Scientist: The target is a HicA family addiction module toxin from the Patescibacteria group: MTRLPAITHREVIKAARKLGFLKDHQRGSHLVMRNPQNKLRVVIPIHAGRTLKKGTLKGILQDLEISTKDFVKLLKTKK

The starting nanobody, numbered sequentially along the chain, is: QVQLQESGGGLVQAGGSLRLSCAKSGRTVRLLRGGWFRQAPGKEREFVAAISLIIDSTNYADSVKGRFTILRDKGMNTAYLQMNSLEPEDTAVYYCAASTRMTGPRGSYGFWGQGTQVTVSS

This is the structural model for those sequences.
């Protein structure tokens, strides 16, 4: 099992964009992103200066349909 | 429309090699995963190999591990399946496929080629 690193909302948003997600709207401190090509949806908590709780991050990765291992690799790609 | 077209199929003796190509044309779509499937007569289409187009990770069916390699040209819209140490049971129509999703079953592949015949004689 690959351990999840400490991750901020900024890094999650960046990864989601690489996967084809675009910002849809924000409800308070929660950003909704959608992938127009396959209709997938993810909700990302926006908390400046904090990392995401591991359970929250796990749920986000499930909605992005990406494994922890591949997510870590995706963060290291330039494009 | 996105169009996929396989090439490189043919007849080869057991123990031989073939390289299949999958060319993509048509409108721009953000594809995250490419795959190869095959279908022998009287059987269901089965998974052969897949590659993540964004992180270049690969996975293979157990029956082809060590013999088949999926490759791609990042500068071109072309993917390849290198097939070595071919066996008569590899005889099938081979299909390339593509998906906008990082994971998922055969049904998650929304784009398919028309297939190319590979025949391996003993």

Colleague: All structures and outcomes here are computed predictions, not assay measurements.

Scientist: Take R30Y+L32F in the binder's CDR1. R30 hydrogen-bonds to target K18 and Q37, and L32 rests against target L19. Should this design bind worse than the starting one?

Colleague: Yes, far worse by prediction. No reliable placement emerges. The rings may be too bulky here, though neither can be blamed individually.

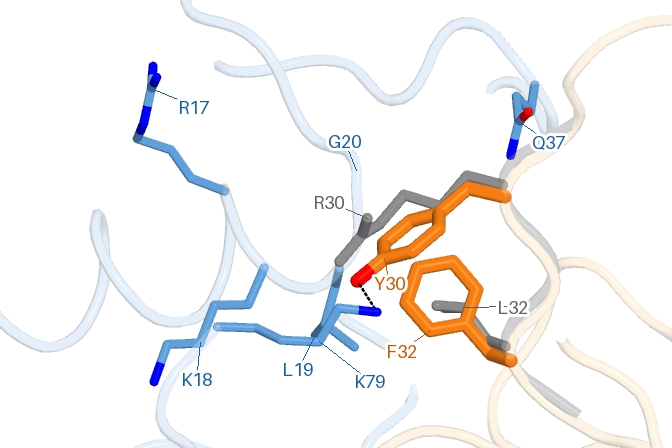
R30Y+L32F near target K18, L19 and Q37, with old side chains gray, new ones orange and target residues blue. Here and below, any dashes link polar atoms that lie close in one sampled model; the text goes by what most predictions agree on, which may be fewer bonds.

Scientist: Does G34M+T103S make a weaker binder? G34 in CDR1 has no lasting target contact, and T103 in CDR3 grazes target E65.

Colleague: A stronger one, in fact, as modelled, so it becomes the incumbent. S103 hydrogen-bonds to E65's backbone, while M34 makes no consistent contact. The bond may help, but the edits aren't separated.

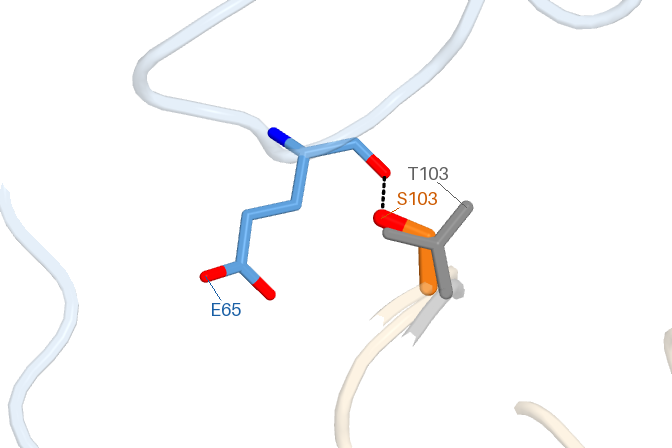
T103S beside target E65.

Scientist: S52 in CDR2 doesn't steadily engage the target. Does S52I strengthen binding?

Colleague: Yes, stronger binding is predicted, and the edit stays. I52 only brushes target D70, which hardly explains the gain.

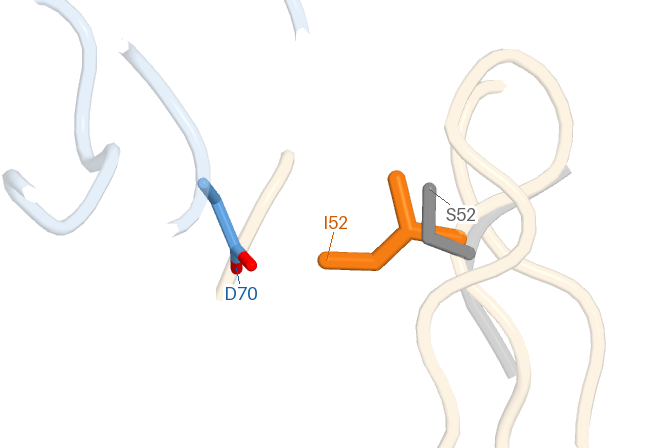
S52I beside target D70.

Scientist: R30 hydrogen-bonds to target K18's backbone, and through its own backbone to Q37. Should R30Q bind worse than the incumbent?

Colleague: No, it should bind about the same, and isn't kept. Glutamine preserves those bonds, although binder T100 loses one to target N38. Arginine's charge seems dispensable.

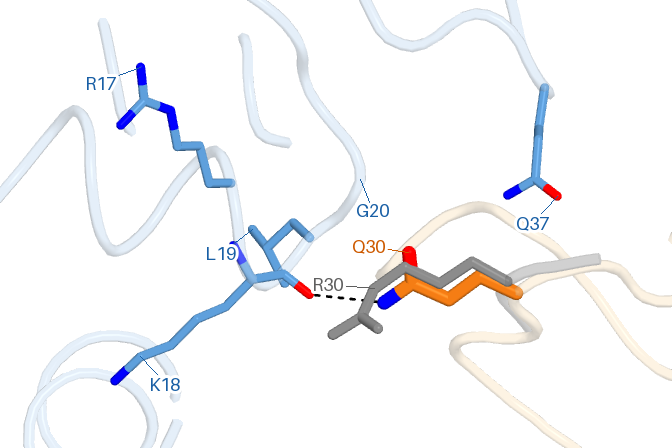
R30Q near target K18 and Q37.

Scientist: In CDR3, M102 lies against target L19 and I66, and S103 bonds to E65's backbone. Does M102L+S103Y weaken the binder?

Colleague: No, it is predicted to strengthen it, and both edits carry forward. L102 keeps methionine's hydrophobic partners. Y103 lies against target I66 and D70 and hydrogen-bonds to S67 and D70. Binder V29 now meets target Q37, while R30 and T100 give up bonds to Q37 and N38, respectively. Tyrosine's ring and hydroxyl plausibly suit this partly greasy, partly polar patch, though leucine may contribute.

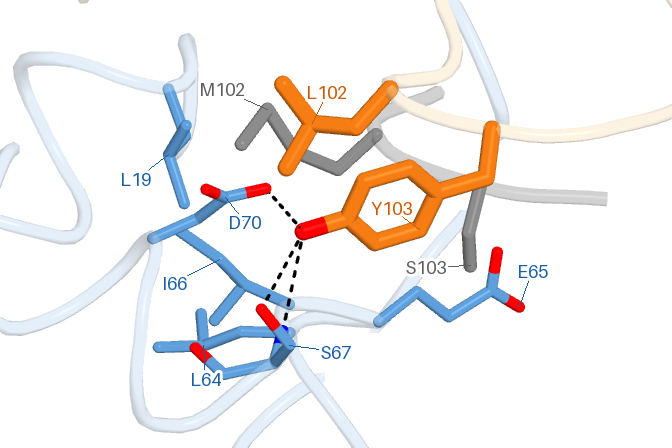
M102L+S103Y among target L19, I66, S67 and D70.

Scientist: Does R101F+Y103N bring stronger binding? R101 in CDR3 contacts target N38 and L40 and salt-bridges E65, while Y103 has those new contacts.

Colleague: No, predicted binding weakens greatly. F101 touches the same residues without the salt bridge, and N103 just skims E65. Either loss could be responsible.

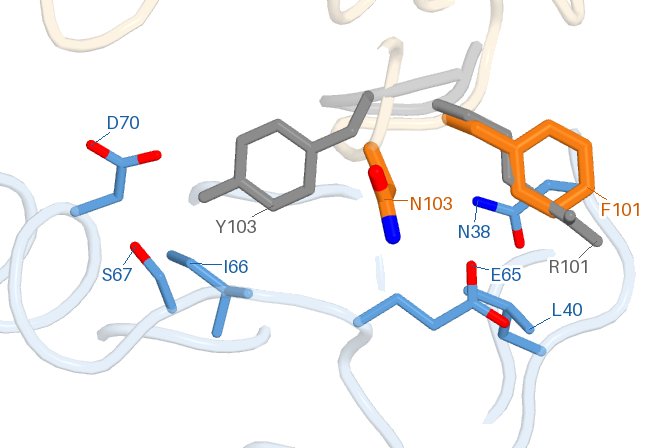
R101F+Y103N near target N38, L40, E65 and D70.

Scientist: S57 in CDR2 grazes target D70 and K73, and Y103 covers I66 and D70. Should S57E+Y103G bind worse?

Colleague: Yes, it should be much worse. E57 forms salt bridges with target K69 and K73 but sits near negative D70, and G103 scarcely reaches E65. The bridges apparently cannot offset repulsion, the missing ring, or both.

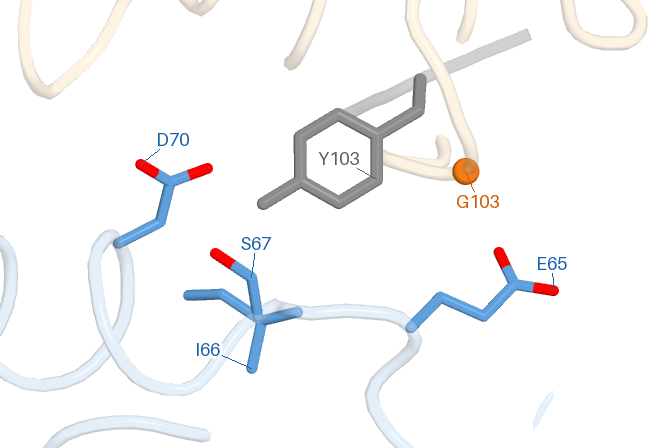
Y103G near target I66, S67 and D70.

Scientist: I55 in CDR2 nestles against D70, K73 and L74 on a target helix. Does I55A make a weaker binder?

Colleague: Yes, a far weaker one in the prediction. A55 reaches only K73, and a new bond from binder R101 to target N38's backbone doesn't compensate. Alanine probably leaves too much of the helix uncovered.

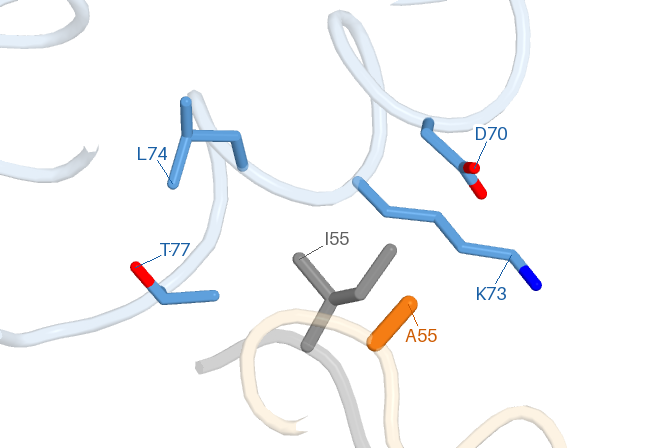
I55A facing target D70, K73 and L74.

Scientist: R30 now bonds to target K18's backbone and leans on G20. Does R30S strengthen binding?

Colleague: No, computed binding roughly matches the incumbent, which stays. S30 loses the bond and only brushes target G20 and Q37, so that bond seems to add little.

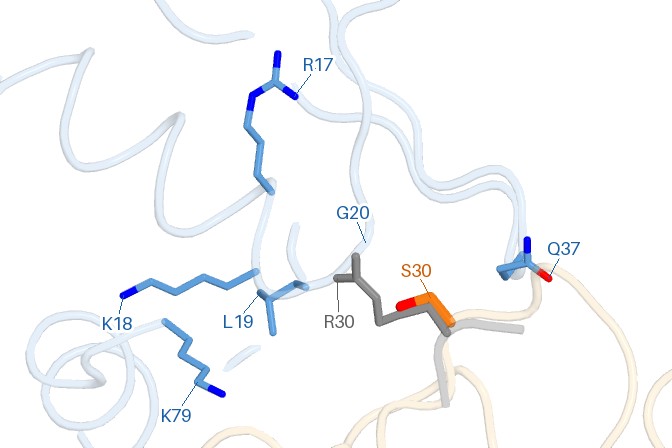
R30S near target K18, G20 and Q37.

Scientist: Should R30V+I55M bind worse, given R30's contacts with target K18 and G20, and I55's with the helix?

Colleague: Yes, worse is expected. V30 touches G20 without the K18 bond, and M55 retains isoleucine's partners. Since position 30 tolerates glutamine and serine, flexible methionine may fit less snugly, but valine isn't cleared.

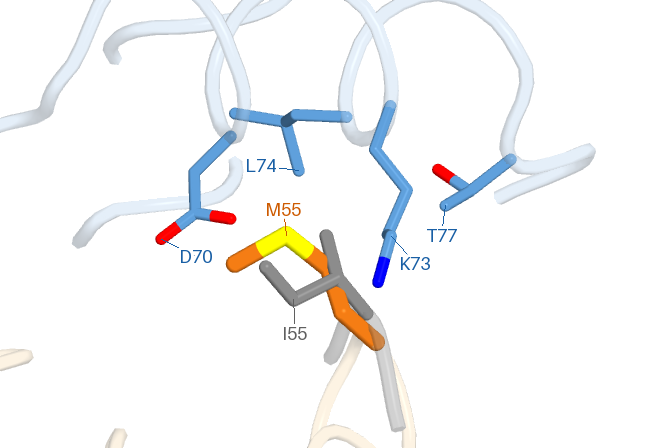
I55M facing target D70, K73 and L74.

Scientist: Does L32I+I55V weaken the binder? L32 sits on target L19, and I55 spans D70, K73 and L74.

Colleague: Yes, sharply, as modelled. I32 still meets L19, but V55 loses D70, even as binder S57 gains bonds to D70 and K73, and R30 to Q37. Shortening residue 55 may hurt again, or branching near the backbone may misfit at 32.

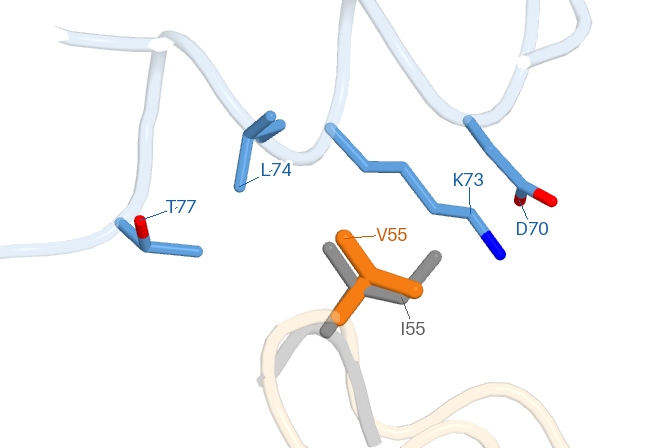
I55V facing target D70, K73 and L74.

Scientist: I52 brushes target D70, which Y103 hydrogen-bonds along with S67. Does I52R+Y103M bring stronger binding?

Colleague: No, predicted binding falls steeply. R52 salt-bridges D70, and M103 contacts target E65 and I66 without tyrosine's hydrogen bonds. Binder V29 and L102 also lose target Q37 and L19, respectively. The new charge pair seemingly cannot make up for these losses.

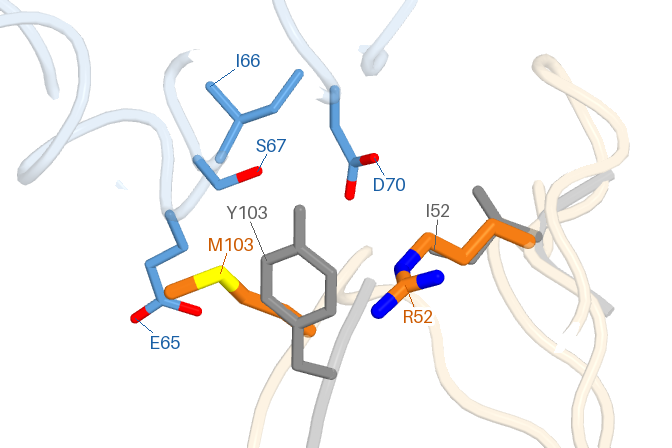
I52R+Y103M near target E65, I66, S67 and D70.

Scientist: L102 lies against target L19 and I66, with Y103 alongside on I66 and D70. Should L102Y+Y103D bind worse?

Colleague: Yes, it should be far worse, and its position on the target is uncertain. Tyrosine might crowd leucine's site, and aspartate might be repelled by target E65 and D70.

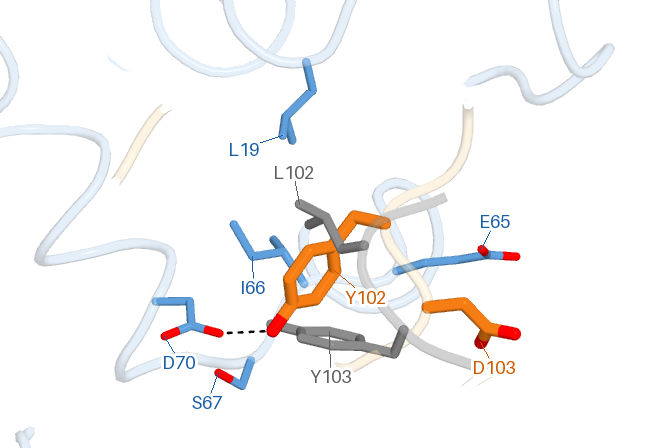
L102Y+Y103D near target L19, E65, I66 and D70.

Scientist: I54 in CDR2 rests on target L74. Does I54N make a weaker binder?

Colleague: Yes, a weaker one is predicted. N54 still touches L74, and binder R101 gains a bond to target N38's backbone. A polar amide is probably a poorer partner for leucine.

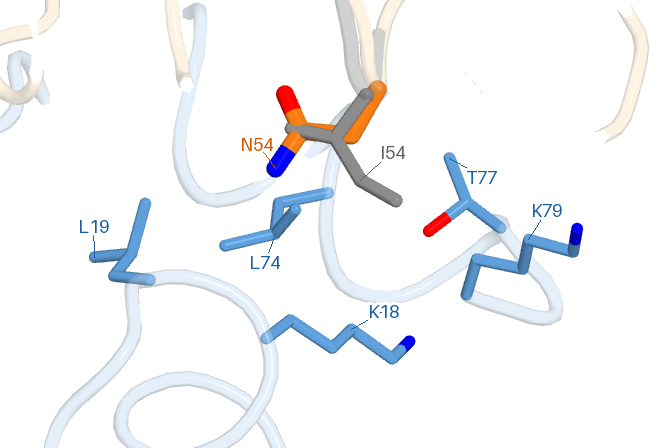
I54N beside target L74.

Scientist: R101 contacts target N38 and L40 and pairs with E65. Does R101D strengthen binding?

Colleague: No, predicted binding drops drastically, with no dependable docking arrangement. Reversing the charge likely turns attraction to E65 into repulsion, while shortening the side chain sacrifices packing.

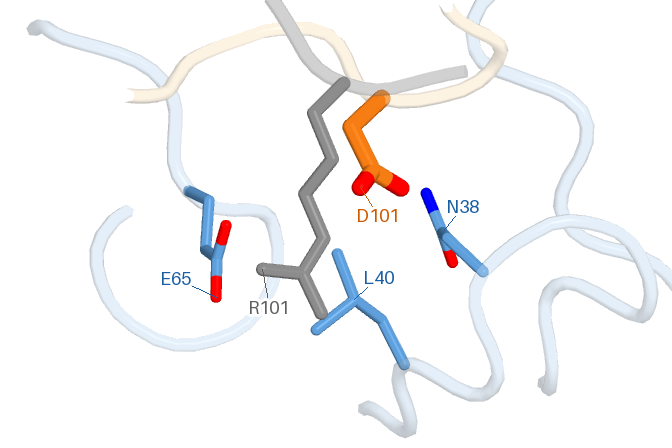
R101D laid onto the earlier design's pose, near target N38, L40 and E65.

Scientist: Should R101N+Y103S bind worse? R101 pairs with target E65, and Y103 engages I66, S67 and D70.

Colleague: Yes, worse by prediction. N101 keeps only target N38, S103 grazes E65, and binder L102 leaves L19. Binder R30 and S57 gain bonds to target Q37 and D70, respectively. The lost bridge and ring probably matter, though the contacts don't clearly explain why this costs less than R101F+Y103N.

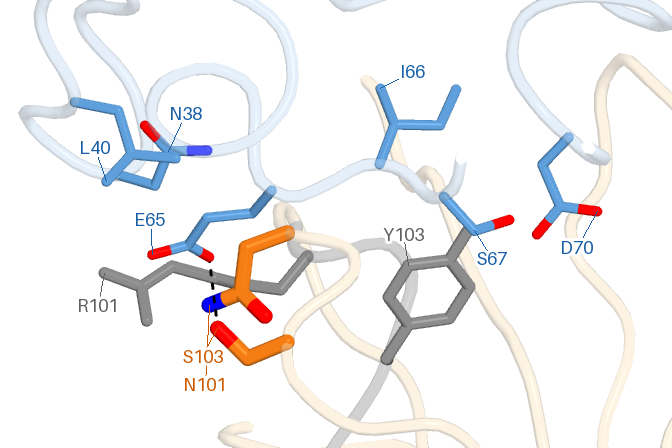
R101N+Y103S near target N38, L40, E65 and D70.

Scientist: Which design is best overall?

Colleague: The one carrying G34M+S52I+M102L+T103Y. It has a confidently modelled interface and is predicted to bind far better than the start: QVQLQESGGGLVQAGGSLRLSCAKSGRTVRLLRMGWFRQAPGKEREFVAAIILIIDSTNYADSVKGRFTILRDKGMNTAYLQMNSLEPEDTAVYYCAASTRLYGPRGSYGFWGQGTQVTVSS

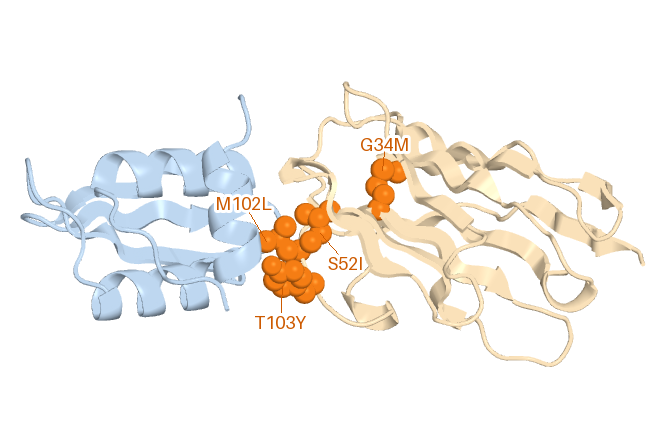
The final complex, with the target pale blue, the binder pale orange and side chains that differ from the start as orange spheres.

Scientist: What does this target want from a binder?

Colleague: The predictions favor nonpolar packing bordered by well-placed polar groups. In the binder's CDR3, they favor long, positive R101 against target E65, aliphatic L102 on L19 and I66, and Y103's ring and hydroxyl around I66, S67 and D70. In CDR2, they favor isoleucine at 54 and 55 against the helix bearing L74, and at 52 for unclear reasons. In CDR1, L32 covers target L19, while position 30 tolerates glutamine or serine.

They disfavor a negative charge at 101, shrinking 55 and making 54 polar. Every design that replaces Y103 or L32 also fares worse, though always with another edit present, and new salt bridges do not rescue designs lacking that tyrosine.